User: The target is a DUF4365 domain-containing protein from the Terrabacteria group.

Target sequence: MTPSERLHKNDKLWGAVAEALVAAYALIGAAGKLSSYRPFTDVDGKDIVIDLAGGFRDIYLQVKCALEINRNHRIGGTVRLHRDHVPSSPRFIYVFCLLDRGKMELTRIWVVPSRIFYARAYRTALPKGMIQFNFDCQPGGDDRWDEFEVTRSELGPRLVTLIRAAAQHGKHAKQQVPAGRWLELAA

Starting nanobody, numbered sequentially along the chain: QWQLVESGGGLVQAGGSLRLSCTASGFTISDHRMGWYRQTAGNEREWVALIDSAGSTDYADSVKGRFTISRDNAKNTVYLQMNSLKPEDTAVYYCTARNLASAEGATKYWGQGTPVTVSS

Computed backbone of the complex, before any changes:
């Protein structure tokens, strides 16, 4: 197997590339309004943390990348969770995308809040209490996922909108330095 | 109250060209993703083209290279230039707009459609 063939078959590599492209498009499209972080560990499937500058207003992304459109002209993605751990939050977002490895760009992107994803996805019961949720869409079709599709340039602004909407649920007060006694240095 | 009004449809011979226009009223298109769909009798609507607020475009494979979408925010209008028309392009063409500011998803607004017939 040539080095090029090994690279094309490395699913972990392509997942990491998709995550990096999501982060890059988000940062560029938001024109400096966002910061992007990668968790030290990957528990809970939180691939990227996006933060709105000037506060503690963050959201968590899980990126699911497809490498091809299937022969039925559909893009699929799956999320498998235990029934006792289905993380649903306005701060947790699934990003489904299609990666064109020849162009090294995401050609299709869907930004789906977790609450909506679990409500609309077809689900399959699996052994040991597992549930499989399915993202399945026809790109360019008029289906139930169409309203969540964004262009590369829209990704950043879309995430800013979602961060602001999530912040409204709890309405965060601006933090101020508490009144206190400052240490004085000897002259 | 919003409205999208398409115009420029009609009868044209194969190989010919048409330019469709879609003018918005009740909102400004500058912040909207604009697009075109088409529908033949007895079939579901088929996506044709989109142009986002930054001017980036995308096309269905069946029209790529023949159709060009553009926008003129000053005139609140989006255009579809259709070249090298084929009989299979015969359809009712619908303009769409999406406002991306909603946190839950973008509501799609539809025009009433303009018919295009391409004769052999």
């Amino acid at each position: 197997m040539t080095p090029s063939e090994r690279l094309h078959k490395n699913d972990k590599l392509w997942g990491a590339v998709a995550e990096a492209l999501v982060a890059a498009y988000a940062l560029i499209g938001a024109a400096g309004k966002l910061s992007s972080y990668r968790p030290f560990t990957d528990v809970d499937g939180k691939d990227i943390v996006i933060d709105l500058a000037g506060g503690f207003r963050d959201i968590y992304l899980q990126v699911k990348c497809a490498l091809e459109i299937n022969r039925n002209h559909r893009i699929g993605g799956t999320v498998r969770l235990h029934r006792d751990h289905v993380p649903s939050s306005p701060r947790f977002i699934y990003v489904f995308c299609l990666l064109d490895r020849g162009k090294m760009e995401l050609t299709r992107i869907w930004v789906v809040p977790s609450r909506i994803f679990y409500a609309r996805a077809y689900r399959t019961a699996l052994p040991k209490g597992m549930i499989q949720f399915n993202f399945d869409c026809q790109p360019g079709g008029d289906d139930r996922w169409d309203e969540f599709e964004v262009t590369r340039s829209e990704l950043g602004p879309r995430l800013v909108t979602l961060i602001r909407a999530a912040a409204q649920h709890g309405k965060h007060a601006k933090q101020q330095v508490p009144a206190g006694r400052w240490l004085e240095l000897a002259a | 109250q919003w409205q999208l009004v398409e115009s420029g449809g009609g009868l044209v011979q194969a190989g010919g060209s048409l330019r469709l226009s879609c003018t918005a009223s009740g909102f400004t298109i500058s912040d909207h993703r604009m697009g075109w769909y088409r529908q033949t009798a007895g079939n579901e609507r088929e996506w044709v083209a989109l142009i986002d607020s930054a001017g980036s475009t995308d096309y269905a494979d069946s029209v790529k290279g023949r159709f060009t979408i553009s926008r003129d925010n000053a005139k609140n209008t989006v255009y579809l230039q259709m070249n090298s028309l084929k009989p299979e392009d015969t359809a009712v063409y619908y303009c769409t707009a999406r406002n991306l500011a909603s946190a839950e998803g973008a509501t799609k607004y539809w025009g009433q459609g303009t018919p295009v017939t391409v004769s052999s």

Reply: All the structures and shifts in binding discussed here are predictions, not measurements.

User: What does R33D+S53R+E104V do to the nanobody?

Reply: Predicted affinity is far lower than at the start. R33, in CDR1, forms a salt bridge with target E154 and a hydrogen bond to the backbone of target E149. Binder E104, in CDR3, pairs with target R115, while binder S53 has no steady partner. Aspartate probably repels E154, and valine cannot form a salt bridge, but the variant has no reliable placement to confirm either cause.

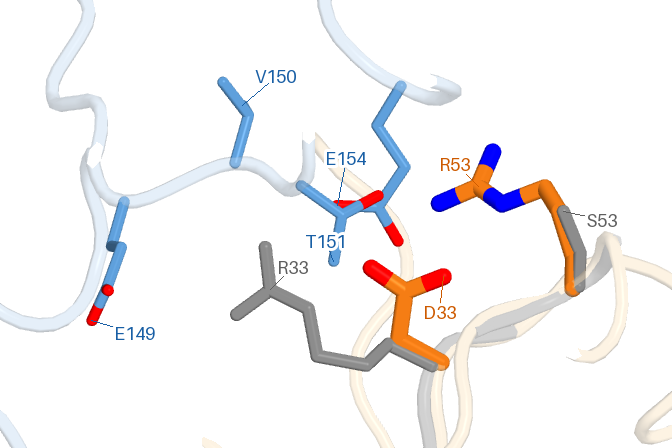
R33D+S53R overlaid on the earlier pose, with old side chains gray, new ones orange, and target E149, V150, T151 and E154 blue. Each close-up shows one of several predicted models, with close polar atoms joined by dashes; the text counts only contacts that most of the models share.

User: How about L50I+D52T+L100T?

Reply: The modelled interaction gets much weaker. In CDR2, L50 rests against target T151, and D52 hydrogen-bonds to target T151 and S153. In CDR3, L100 lies against target E154. All three replacements branch close to the backbone and may fit poorly, though their contacts are uncertain.

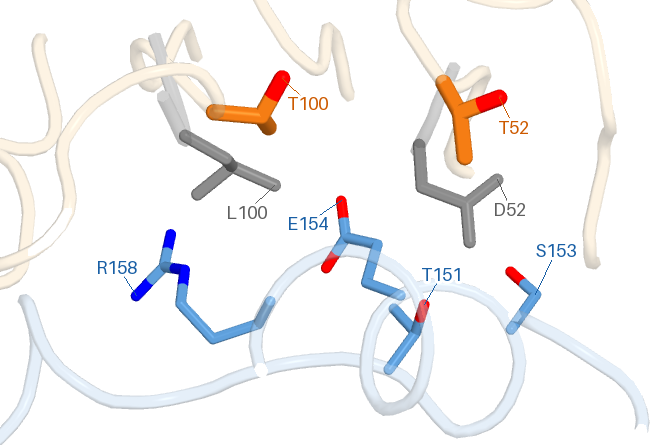
D52T+L100T with target T151, S153, E154 and R158.

User: And D52F+S102Y+K108D?

Reply: It is inferior to the start by the score. Phenylalanine cannot make D52's side-chain hydrogen bonds, and K108D reverses a CDR3 charge that pairs with target D146. Binder S102 holds target R158 through its backbone, which tyrosine could also do in principle. With no dependable model of this complex, the lost polar contacts are only a likely explanation.

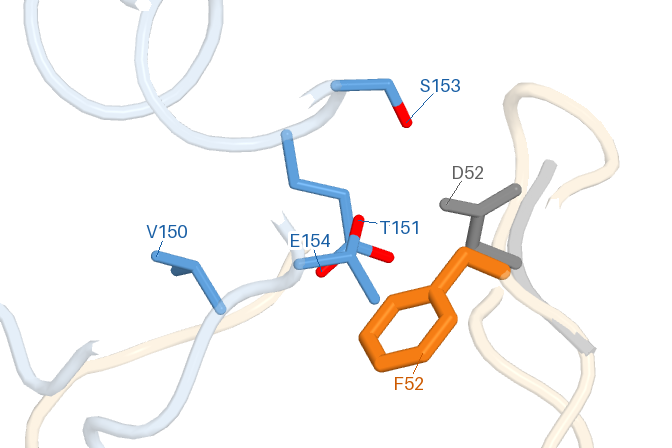
D52F overlaid on the earlier pose, with target V150, T151, S153 and E154.

User: What happens with R33K alone?

Reply: Predicted affinity is much lower. Lysine keeps the positive charge, yet the nanobody no longer settles into a clear position, so charge alone is not enough. Its single amino group may be unable to reproduce arginine's bonding to target E149 and E154.

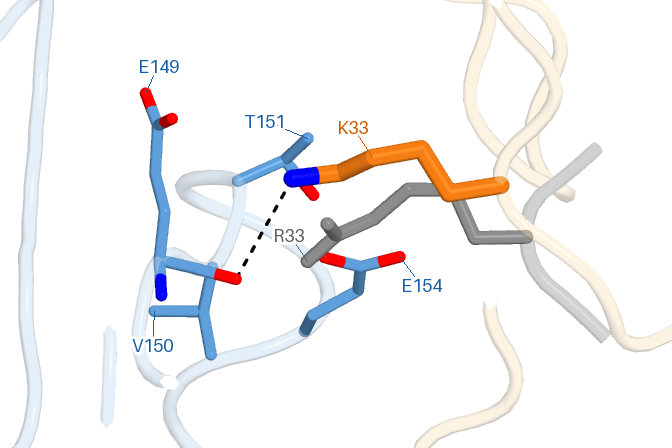
R33K with target E149, V150, T151 and E154.

User: And R33E?

Reply: By the score, this is far inferior to the start. An acid replaces the salt-bridge partner of target E154, in a patch that also holds E149. Repulsion is plausible, although where the glutamate would sit is unclear.

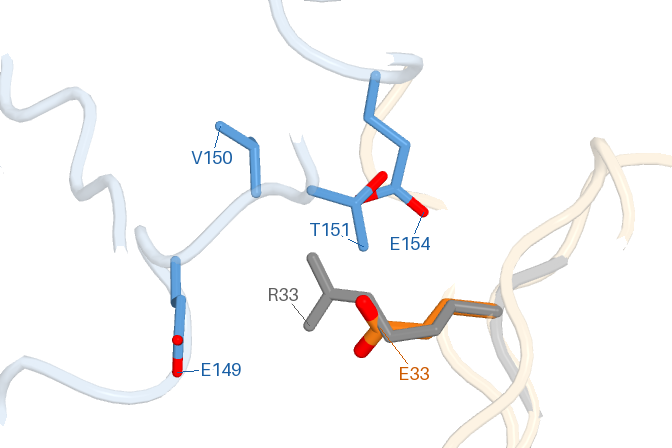
R33E overlaid on the earlier pose, with target E149, V150, T151 and E154.

User: What comes of N99H+L100N+S102D in CDR3?

Reply: The modelled interaction gets weaker. Binder N99 has no lasting contact, while L100 covers target E154 and, like S102, binds target R158 through its backbone. The new contacts are unresolved. Losing leucine's nonpolar surface may matter, but this step cannot separate the three changes.

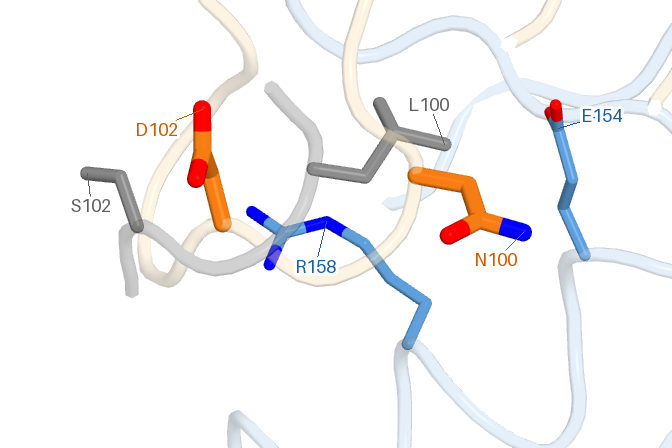
L100N+S102D with target E154 and R158.

User: How does A54G+R98I+S102T fare?

Reply: It gives far lower predicted affinity. Binder A54 only grazes target S153, and S102 uses its backbone. R98, in CDR3, lies against target D146 and E147 and forms a salt bridge with D146. Putting a nonpolar isoleucine beside those acids is the likeliest problem, though there is no trustworthy structure to check.

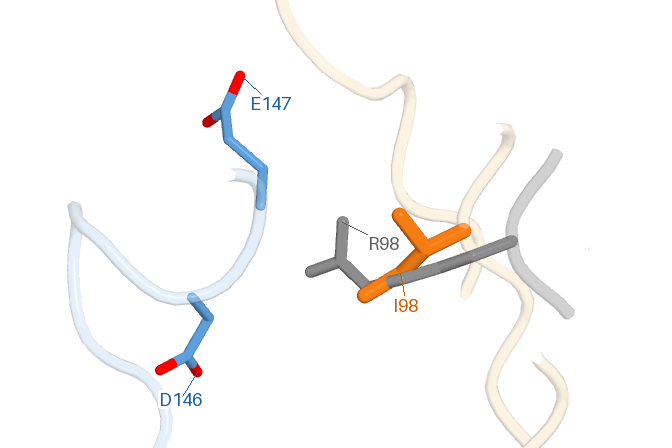
R98I with target D146 and E147.

User: What about A101E+A106Y?

Reply: This step is inferior to the start by the score. In CDR3, A101 brushes target T161, and A106 shares a backbone-to-backbone hydrogen bond with target E147. A bulky tyrosine might disturb that close approach, and another acid may not suit this acidic site. The variant's placement is too uncertain to tell.

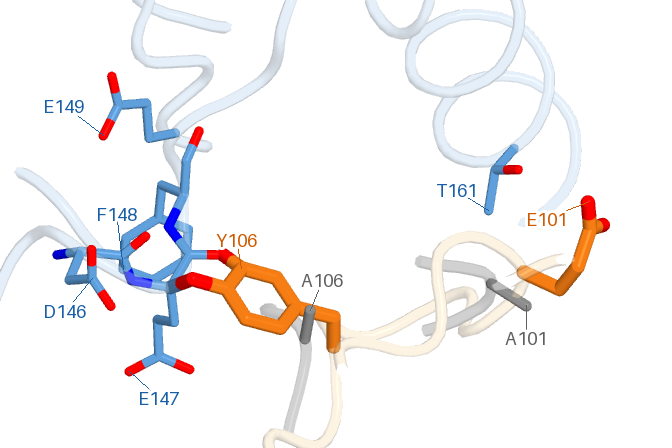
A101E+A106Y with target D146, E147, F148, E149 and T161.

User: And D52N+L100Q+E104M?

Reply: The modelled interaction becomes much weaker. Methionine gives up the salt bridge to target R115, glutamine makes the contact with target E154 more polar, and asparagine alters the hydrogen bonding on offer to target T151 and S153. No clear binding arrangement emerges, and any of these could contribute.

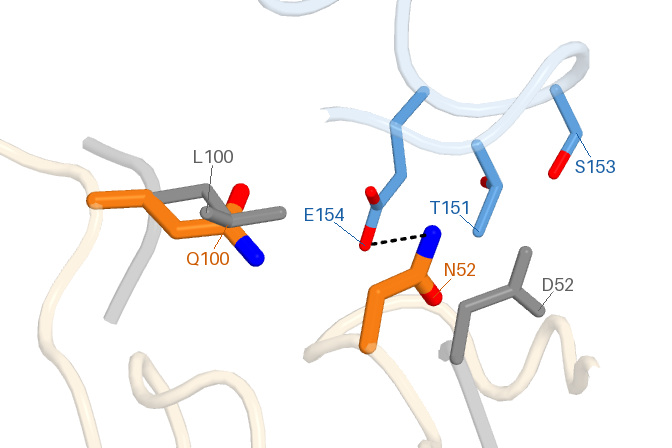
D52N+L100Q with target T151, S153 and E154.

User: What does R98K+L100F+S102R do?

Reply: Predicted affinity is higher, making this the best design so far, and all three changes carry forward. K98 keeps the salt bridge to target D146 and the contact with E147, and adds hydrogen bonds to the target backbone at D146 and E149. Where leucine's side chain meets only target E154, the F100 ring spreads over E149, V150, E154 and R158.

Binder R102 retains the backbone bond to target R158 and adds a salt bridge to target E147, against which binder A106 now also rests. Broader packing and extra polar bonds probably both help, but no single change can take the credit.

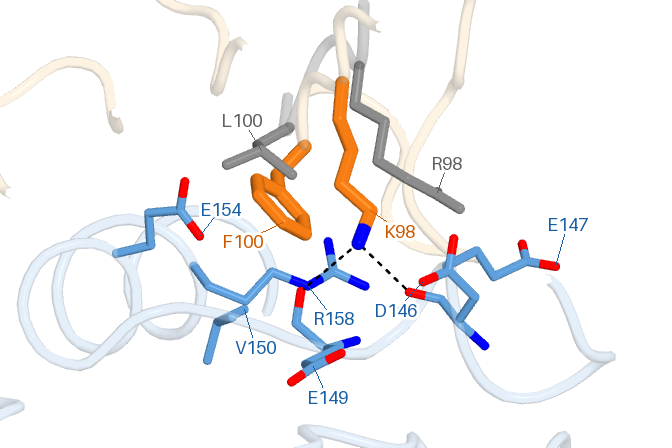
R98K+L100F with target D146, E147, E149, V150, E154 and R158.

User: On that background, what about H32L+R33Q?

Reply: The modelled interaction gets stronger, and both changes join the best design so far. Binder position 32 has no steady target contact before or after. Q33 gives up arginine's salt bridge and its bond to target E149, but lies against target E154 and hydrogen-bonds to it. Binder F100 also gains a backbone bond to target R158.

Glutamine and arginine both end in flat hydrogen-bond donor groups, unlike lysine or the acids, which may be what suits this spot. However, Q33 arrives with L32 and an altered CDR3, so its own effect is unknown.

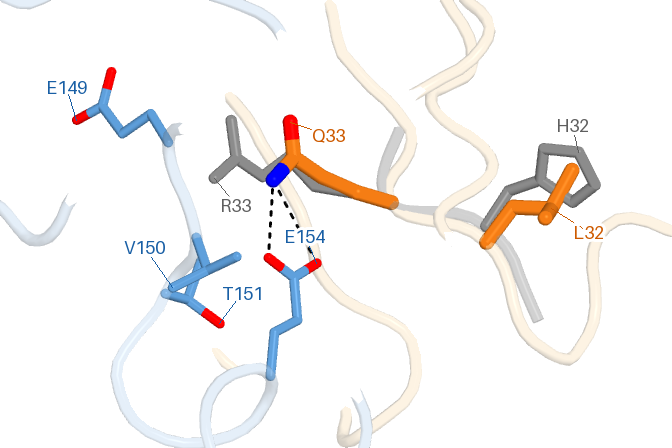
H32L+R33Q with target E149, V150, T151 and E154.

User: How does D52G+A101D+K108S compare?

Reply: By the score, it is far inferior to the best design so far. Glycine removes the side chain that bonds to target T151 and S153, serine drops a salt bridge to target D146, and A101D adds a charge near target T161. The variant cannot be placed reliably, but losing polar contacts in two loops could explain the result.

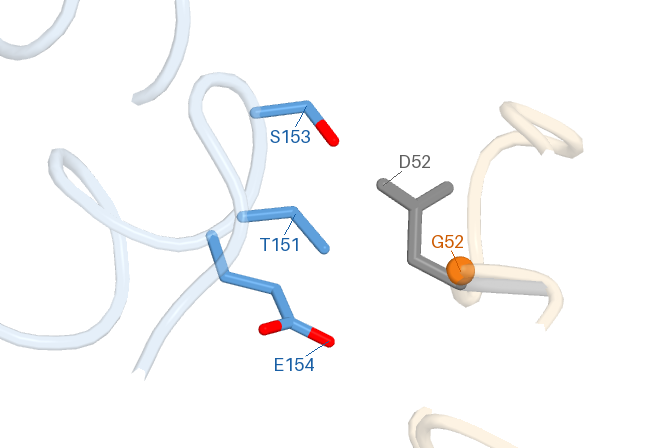
D52G overlaid on the earlier pose, with target T151, S153 and E154.

User: What does S56Y do?

Reply: Predicted affinity is higher, so Y56 enters the best design so far. Serine at this CDR2 position only skims target S153, whereas tyrosine lies against target T151 and R152. The gain belongs to this one change, probably because the ring covers surface that serine cannot reach.

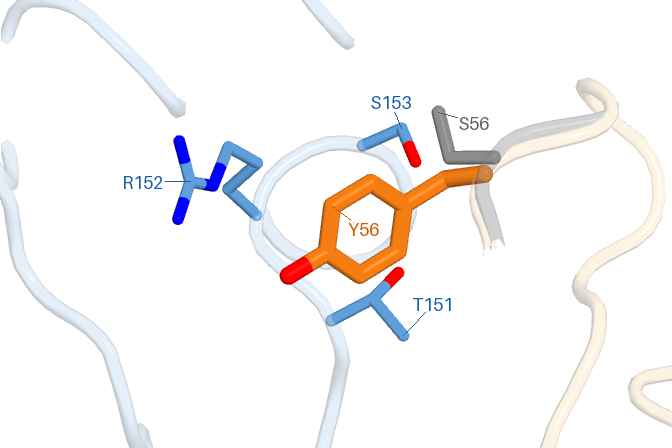
S56Y with target T151, R152 and S153.

User: And K98A+G105K+A106R?

Reply: The modelled interaction is much weaker than in the best design so far. Alanine cannot make K98's bonds to target D146 and E149. Binder G105 lightly touches target E147, F148 and R158, and binder A106 bonds to the E147 backbone, so long side chains there may crowd the loop. Both explanations are tentative, as the variant has no well-defined bound position.

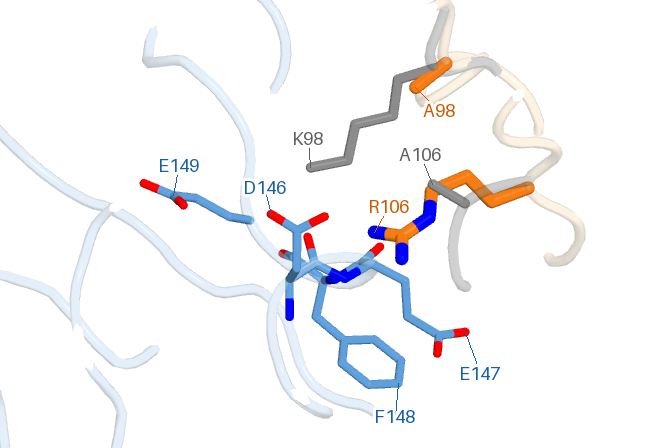
K98A+A106R overlaid on the earlier pose, with target D146, E147, F148 and E149.

User: What about Y56I?

Reply: Predicted affinity is lower, so tyrosine stays. Isoleucine loses the packing against target T151 and R152, making only glancing contact with R152 and S153. Framework W110 of the binder also loses its contact with target D142. Since serine and isoleucine both trail tyrosine, the ring's reach seems to matter more than nonpolar character alone.

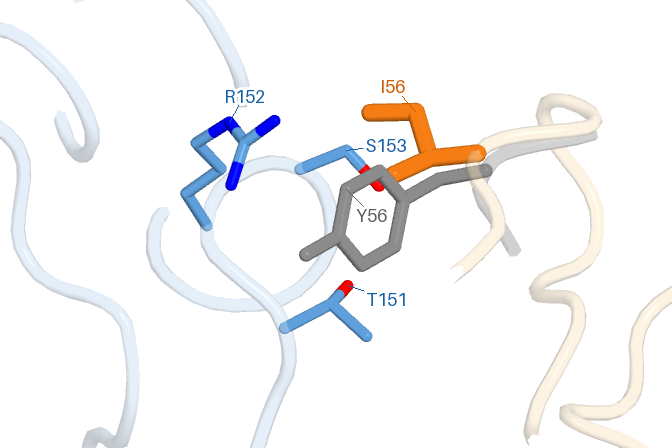
Y56I with target T151, R152 and S153.

User: Which design is best overall, and what does this target want from a binder?

Reply: The best carries H32L+R33Q+S56Y+R98K+L100F+S102R. Its predicted affinity is far higher than the start's, and its interface is modelled with confidence.

Final sequence: QWQLVESGGGLVQAGGSLRLSCTASGFTISDLQMGWYRQTAGNEREWVALIDSAGYTDYADSVKGRFTISRDNAKNTVYLQMNSLKPEDTAVYYCTAKNFARAEGATKYWGQGTPVTVSS

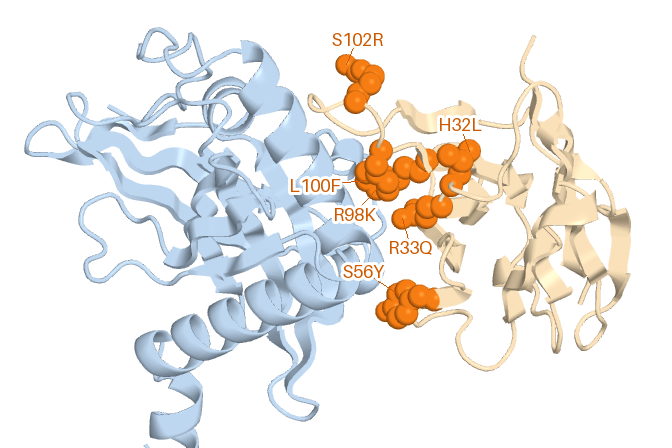
The whole final complex, with the target pale blue, the binder pale orange and side chains that differ from the start as orange spheres.

The predictions favor positive side chains at binder positions 98 and 108, both facing target D146. They also favor aromatic rings: Y56 against target T151 and R152, and F100 across target E149, V150, E154 and R158. Only Y56 has its benefit isolated.

Hydrogen bonds carry much of the remaining interface. Binder Q33 engages target E154, and binder D52 engages target T151 and S153 despite the like charge of E154 nearby. The CDR3 backbone holds target R158 through positions 100, 102 and 103, and target E147 through the small A106. R102's salt bridge is absent from the final model, so the value of its charge is uncertain. Binder W47, L50 and W110 add nonpolar contact with target G140, T151 and D142, respectively.

The predictions disfavor lysine or glutamate at binder position 33, and serine or isoleucine at 56. Less firmly, because the evidence comes from combined changes, they argue against replacing D52, removing the positive charge at 98 or 108, making 100 polar, or adding bulk at 105 and 106.